Student: How can a minibinder grip a site that mixes charged, polar and greasy groups, when each polar group it buries must give up water? The target is a GAD-related domain-containing protein from Agrococcus, possibly just one domain of it.

Target sequence: MLEIPDFAPHAPVDAATAAAYEGLVPEEVLELWERYGYGSFGDGFVRVVDPHAYEARIGNLLGKMIGDGRAVPIMVTALADVVLWEPDRGVTGLLLRQRRAVGLGSRPRTLLQLTAKHGRAHLARAFDWAPYPEAVARLGAPAYDEVLAHLPERADEPAPALEALARRAALPTVEALLDRQGPILH

Starting binder: MEINLDMSEEEFIEEFKRIVKEAGLDLDDEKALYKFFYEKSKTEKNEKKRKLFRLMKYFIKVIIEYLR

A model of the two together, with the target as the first chain:
Amino acid sequence: MLEIPDFAPHAPVDAATAAAYEGLVPEEVLELWERYGYGSFGDGFVRVVDPHAYEARIGNLLGKMIGDGRAVPIMVTALADVVLWEPDRGVTGLLLRQRRAVGLGSRPRTLLQLTAKHGRAHLARAFDWAPYPEAVARLGAPAYDEVLAHLPERADEPAPALEALARRAALPTVEALLDRQGPILH
Amino acid sequence: MEINLDMSEEEFIEEFKRIVKEAGLDLDDEKALYKFFYEKSKTEKNEKKRKLFRLMKYFIKVIIEYLR
């Protein structure tokens, strides 16, 4: 059973979306949607998002970046990391600002359980969260549909400094980051 | 919920621990663990074992944190 004690709800997941993703995401994601819906946890850092809305904008870009196989975006962080379900690999954190992919567990519950057990320490290690507390102090906590991010001009720019981060709309920013980067090995 | 490993998550974690101990590696040395499993995933002849090593490489941080 999935437990997210600090979940802040945003909206229910509509029946059409849940039906469309049956068989495409693990049962645990369907349970997450039924119990909690779209919303946030980890002090607003991780957002459970609409996979249909994200796939409509970034599905083709994800295919180019990560290669064969279906990757379903199920969460996004306030630093514009994308959490993917990949049937052959498990749960992947795609850290766009660092051009890295990280394994988050074989099942979605692993991310949730480690976050509940270790709190911010887990999120800091998993997502390389170091700039986030200072970014929030400078820019304010981003809303559910916002991220703190920098949009690079070139694919080979280094990871952004704290001062370069700005408050931006989440989905268009994730799309722009994916569009401006080459493949990420994982 | 399993990612086609022919083992439970518990068996996977125990096998990770066994391999790390047999190799003389420190669970606190993520760079050494990554290098070890990366090299194993590239040199192992058995396809199922190659996949196992790729996943162990992929989940190093999560497994270590789970064990703490």

Tutor: It must match that mixture across strands, loops and helices. Every structure and binding verdict here comes from computation, not measurement. For the starting binder, the prediction finds no reliable placement.

Student: What does Lys51Arg + Phe59Ile + Arg68Asn do?

Tutor: The predicted effect is negative. Binder positions 51 and 59 lie in the third helix and 68 at the tail. Neither version docks convincingly, so contacts cannot explain the result. The starting design stays.

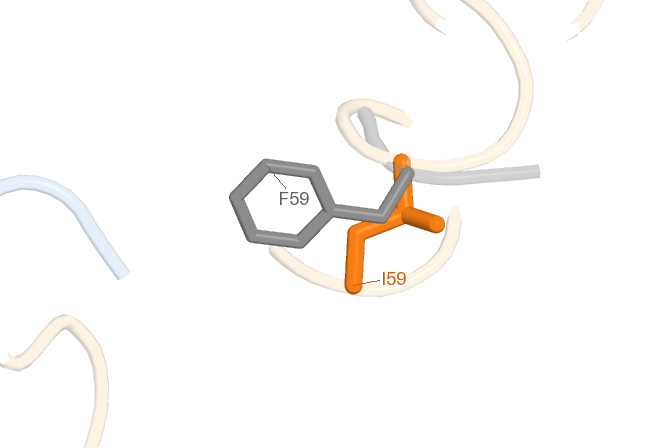
Phe59Ile, with the old binder laid onto the new pose, old side chain gray and new orange; target residues would be blue, but none is near enough to draw. Only one of the repeated predictions is pictured each time, with dashes for its possible hydrogen bonds; the text follows the consensus of the predictions, so the two can differ.

Student: And Leu5Pro + Lys61Pro + Val62Thr?

Tutor: The modelled interface improves, and this mutant becomes the current lead. A defined pose appears, in which Thr62, on the third helix, hydrogen-bonds to the target's Gly103 backbone and rests against Leu104. Threonine resembles valine in shape but adds a hydroxyl, which suits an exposed strand. Pro61 only grazes the target's Arg125, and Pro5, in a loop, has no lasting contact. The edits arrive together, so none gets sole credit.

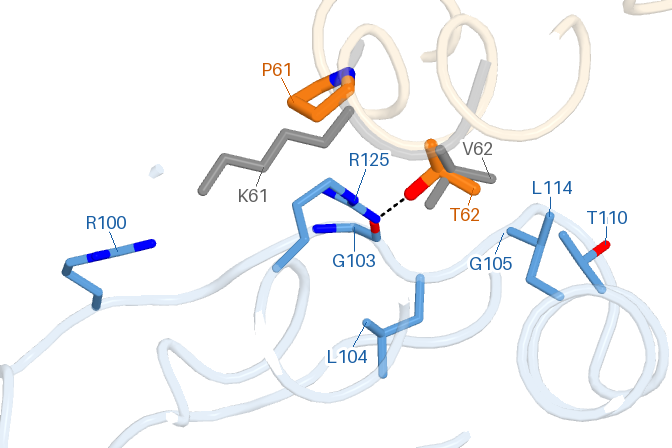
Val62Thr and Lys61Pro, with target residues including Gly103, Leu104 and Arg125.

Student: What about Tyr58Phe, which just removes a hydroxyl?

Tutor: It is predicted to be beneficial and is carried forward. On the third helix, Tyr58 lies against the target's Arg89, Val102, Gly103 and His186 and hydrogen-bonds to Thr92. Phenylalanine gives up that bond but keeps those neighbors, while nestling against Thr92 and Ala101. Perhaps the hydroxyl costs more to accommodate than its bond repays. Elsewhere, the binder's Glu9 gains a bond to the Ser106 backbone, and its Phe59 trades Leu104 for Arg89.

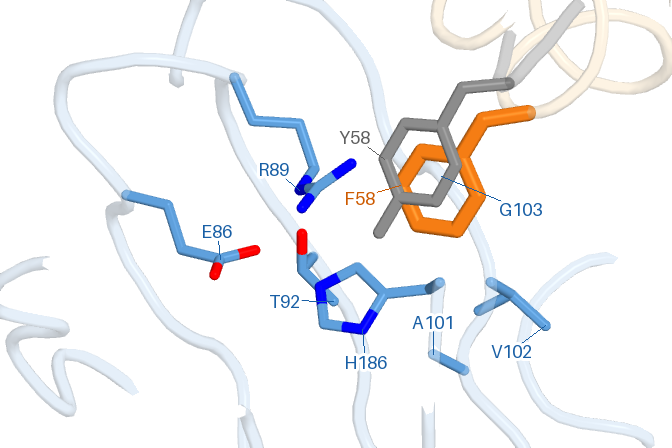
Tyr58Phe among target residues including Arg89, Thr92, Ala101, Val102 and His186.

Student: Next door, how does Phe59Gln fare?

Tutor: It is predicted to be neutral, so the current lead keeps phenylalanine. The ring covers the target's Arg89, Gly103 and Gly105. Glutamine still touches the glycines and hydrogen-bonds to the backbone of Arg89, Leu104 and Gly105, while the binder's Phe58 loses Arg89. New polar bonds may roughly offset the lost ring contact.

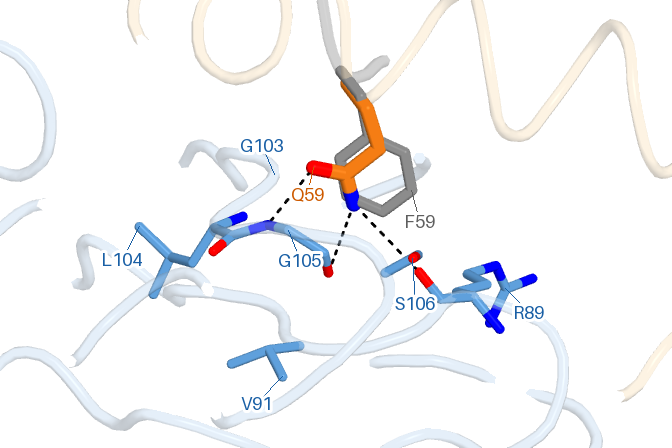
Phe59Gln beside the target's Arg89, Gly103, Leu104 and Gly105.

Student: What happens with Glu10Gln?

Tutor: The modelled interface deteriorates, and the edit is dropped. Glu10, in the binder's first helix, brushes the target's Arg109, whereas glutamine has no persistent partner. Removing a negative charge near arginine might matter, but so faint a contact is thin evidence.

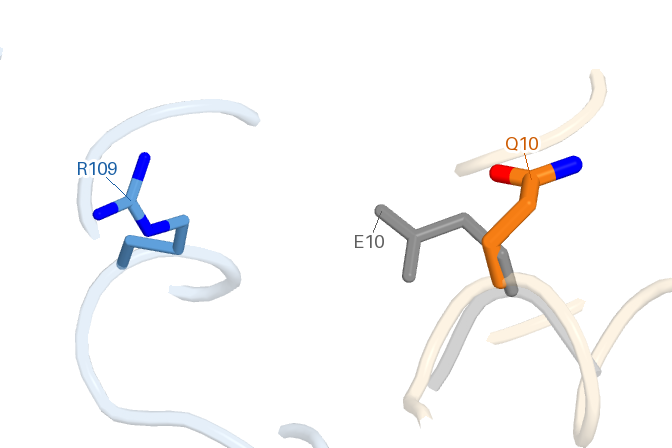
Glu10Gln near the target's Arg109.

Student: And Phe59Tyr?

Tutor: It is predicted to be strongly harmful and is not kept. Where phenylalanine sits against the target's Arg89, Gly103 and Gly105, the tyrosine mutant has no trustworthy pose at all. Since glutamine is tolerated in this same background, polarity alone is an unlikely cause. A hydroxyl at the tip of a rigid ring may simply not fit.

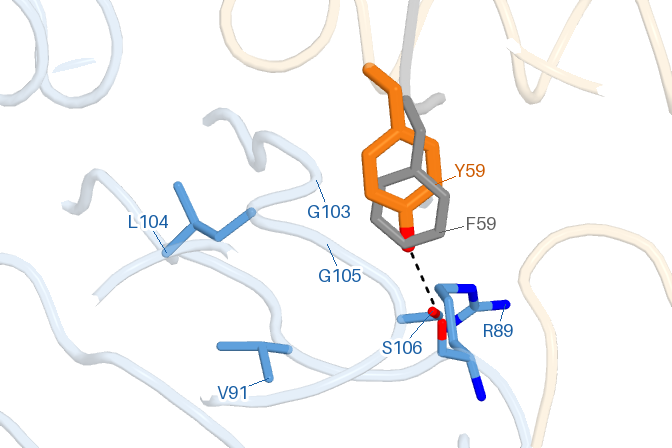
Phe59Tyr, with target residues including Arg89, Gly103 and Gly105.

Student: What comes of Ile3Trp + Arg18Lys + Tyr66Leu?

Tutor: The predicted effect is positive, making this the current lead. In the binder's opening loop, Ile3 has no stable partner, but the larger tryptophan reaches the target's Asp88. Near the end of the third helix, Tyr66 touches Leu114, while leucine fits against both Thr110 and Leu114. The binder's Glu65 also gains a hydrogen bond to His118. Position 18, in the first helix, has no regular contact either way. Both ends plausibly contribute, though this mutant cannot separate them.

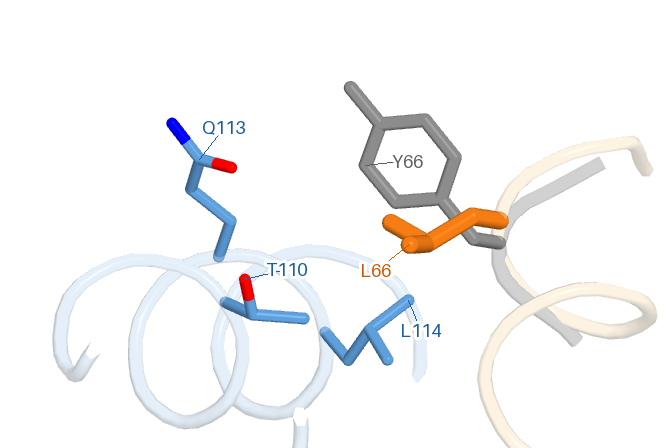
Tyr66Leu facing the target's Thr110, Gln113 and Leu114.

Student: How about Asp6Glu + Leu55His?

Tutor: The pair is predicted to be helpful, and both edits join the current lead. Loop position 6 stays out of steady contact. On the third helix, histidine preserves leucine's contact with the target's Arg89 and adds a hydrogen bond to the Asp88 backbone. Around it, the binder's Trp3 gains a bond to the Asp88 side chain and contact with Arg89, and Lys51 exchanges its bond to the Asp88 backbone for a salt bridge. This polar network is a plausible source of the gain, although neither edit is isolated.

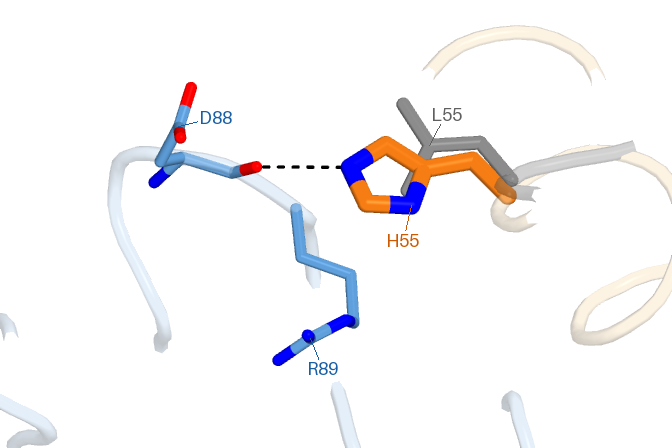
Leu55His beside the target's Asp88 and Arg89.

Student: What does Phe59Gln do in this background?

Tutor: Here the modelled interface deteriorates sharply, so phenylalanine stays. Its ring now spans the target's Arg89, Gly103, Gly105 and Ser106. Glutamine keeps the glycines and bonds to the Leu104 and Gly105 backbone, but not to that of Arg89 as it did earlier. The binder's Phe58 loses Arg89, and Trp3 loses the Asp88 side chain, despite gaining a bond to the Pro87 backbone. A once neutral edit may be costly because there is now a network around Asp88 to disturb.

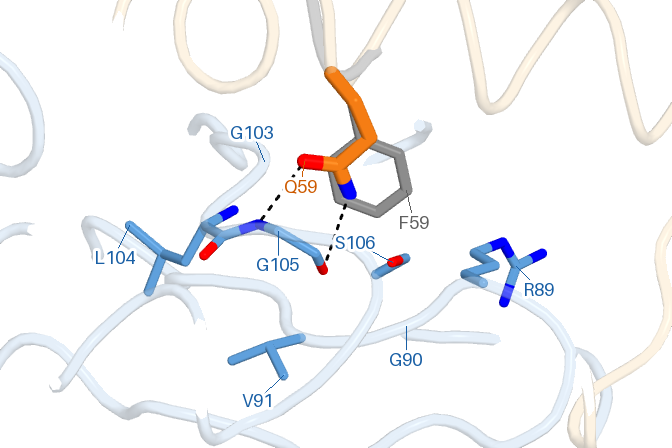
Phe59Gln, with target residues including Arg89, Gly103, Leu104, Gly105 and Ser106.

Student: And Leu66Phe?

Tutor: It is predicted to be highly deleterious, and leucine remains. The ring keeps the target's Leu114 but not Thr110. The hydrogen bonds from the binder's Glu65 to His118 and from Trp3 to the Asp88 side chain also vanish. Losses so far apart suggest that the bulkier residue shifts the whole binder.

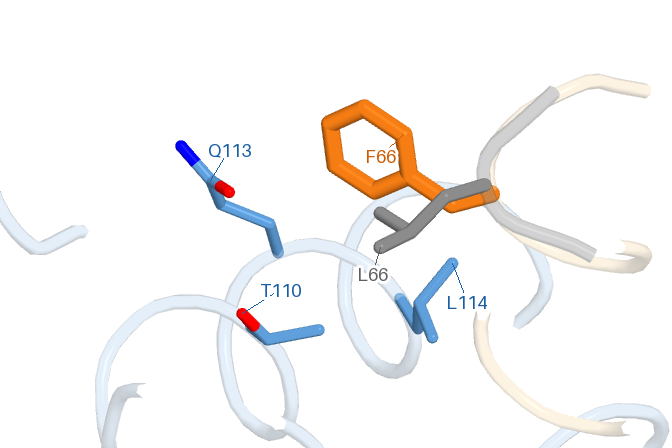
Leu66Phe near the target's Thr110, Gln113 and Leu114.

Student: What about Phe59Gln + Ile63Val?

Tutor: The predicted effect is strongly negative, and neither edit is kept. Position 63, on the third helix, has no steady contact with either side chain. Gln59 again bonds to the target's Leu104 and Gly105 backbone, while the links from Phe58 to Arg89 and from Trp3 to the Asp88 side chain again disappear. The binder's Thr62 also loses its bond to Arg125. Phe59Gln alone already does badly, so valine need not be to blame, but it offers no rescue.

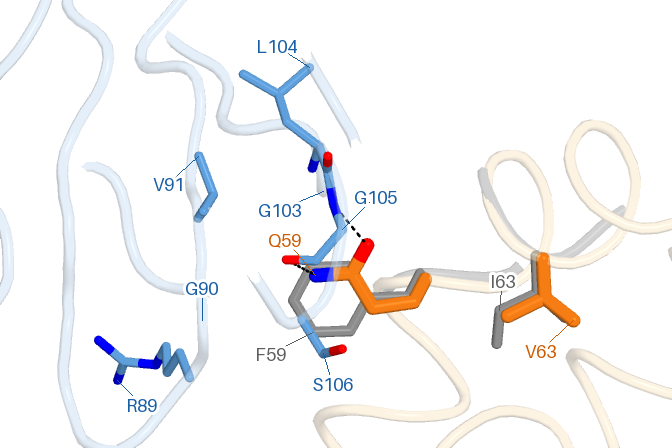
Phe59Gln and Ile63Val, with target residues including Arg89, Gly103, Leu104 and Gly105.

Student: How does Glu9Ala + Glu10Asp + Lys51Arg turn out?

Tutor: The modelled interface deteriorates greatly, leaving the current lead unchanged. From the first helix, Glu9 hydrogen-bonds to the target's Ser106 and Thr110; alanine cannot, and only skims the area. Position 10 has no stable contact before or after. Arg51 retains the salt bridge to Asp88 and bonds to its backbone, but Trp3 loses its bond to that side chain. Removing the Glu9 carboxylate is a reasonable suspect, not a proven one.

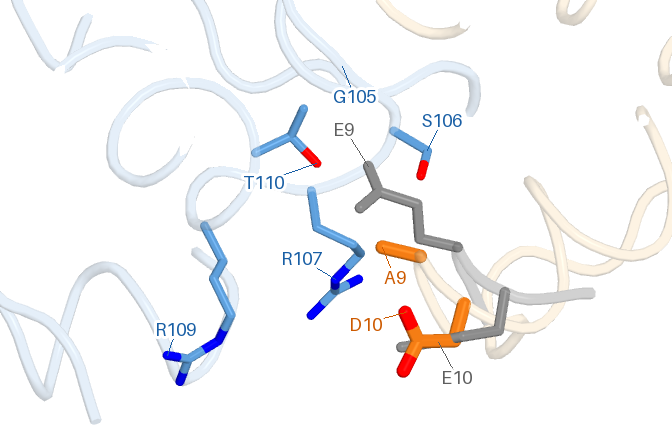
Glu9Ala and Glu10Asp near target residues including Ser106, Arg107, Arg109 and Thr110.

Student: And Glu9Asp + Pro61Asp + Leu66Ile?

Tutor: That combination is predicted to be very harmful and is discarded. Asp9 still bonds to the target's Ser106 and Thr110, but the shorter chain no longer lies against Thr110. Ile66 also loses Thr110, keeping Leu114. Asp61, like proline, scarcely reaches Arg125, so the opposite charges form no salt bridge. The binder's Trp3 and Lys51 lose their polar links to the Asp88 side chain. Keeping an acid at 9 and a hydrophobe at 66 evidently does not guarantee the fit, though blame cannot be apportioned.

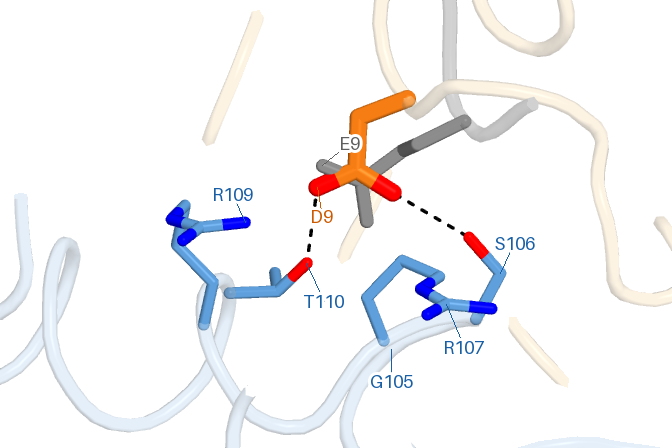
Glu9Asp beside target residues including Ser106 and Thr110.

Student: What does Glu10Gln + Lys51Arg give?

Tutor: A large negative predicted effect, so the current lead stands. Neither residue at position 10 holds a contact. Lys51 forms a salt bridge with the target's Asp88, whereas this arginine hardly meets it, and Trp3 loses its side-chain bond to Asp88 and its packing against Asp88 and Arg89. Arginine's broader tip may crowd that corner. However, it keeps the bridge in another mutant, and Glu10Gln alone is unfavorable in an earlier background, so either edit could contribute.

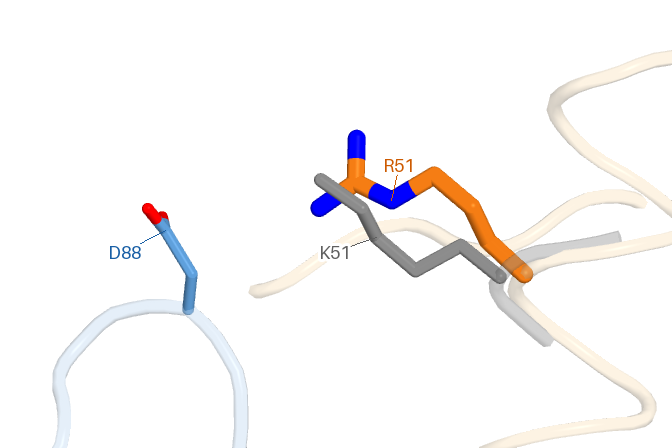
Lys51Arg next to the target's Asp88.

Student: And Leu66Tyr?

Tutor: It is predicted to be deleterious, though less so than phenylalanine, and is not adopted. Tyrosine touches the target's Leu114 but loses Thr110, and the binder's Glu65 loses its bond to His118. This reversal isolates position 66, supporting leucine's share in the earlier gain. Its shape seems to bridge Thr110 and Leu114 better than either ring does.

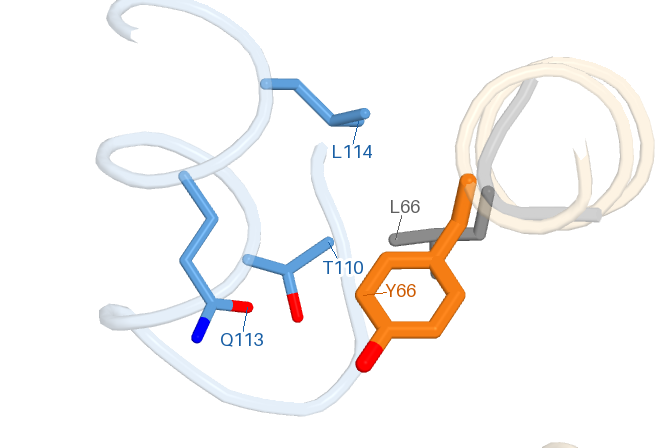
Leu66Tyr facing the target's Thr110, Gln113 and Leu114.

Student: Which design is best overall?

Tutor: The one reached with Asp6Glu + Leu55His, which also carries Ile3Trp + Leu5Pro + Arg18Lys + Tyr58Phe + Lys61Pro + Val62Thr + Tyr66Leu. Its interface is confidently modelled, and its predicted binding is far better than the start's.

Final binder: MEWNPEMSEEEFIEEFKKIVKEAGLDLDDEKALYKFFYEKSKTEKNEKKRKLFRHMKFFIPTIIELLR

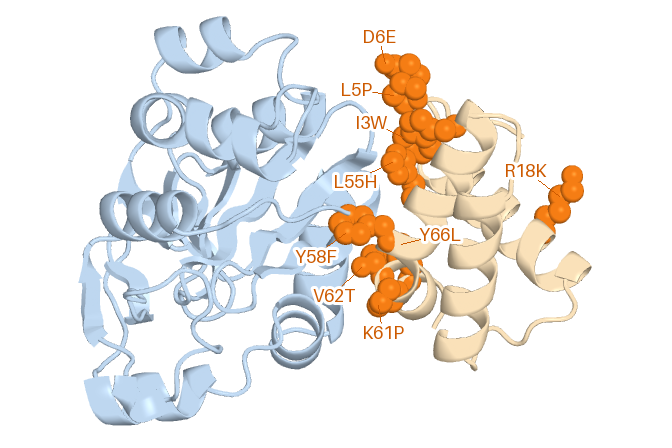
The final complex, target pale blue and binder pale orange, with side chains that differ from the start as orange spheres.

Student: So what does this target want from a binder?

Tutor: The predictions favor a third helix that lays Phe58 and Phe59 over the target's strands around Arg89 and Gly103, with the small, polar Thr62 bonding to the Gly103 backbone and Arg125. At the Asp88 loop, they favor Trp3 and His55 as hydrogen-bonding rings and Lys51 as a positive partner. Toward the target's helices, they favor Leu66 against Thr110 and Leu114, and Glu9 reaching Ser106 and Thr110. Glu65, never varied, engages His118, His122 and Arg125.

They disfavor tyrosine at 58 or 59, glutamine at 59 once the Asp88 network is present, aromatic rings at 66, and glutamine at 10. Arginine at 51 and shorter residues at 9 look risky, but appear only alongside other edits. Above all, the predictions favor keeping that Asp88 network intact, since Trp3 loses its side-chain bond there in every sharply worse mutant of the final design.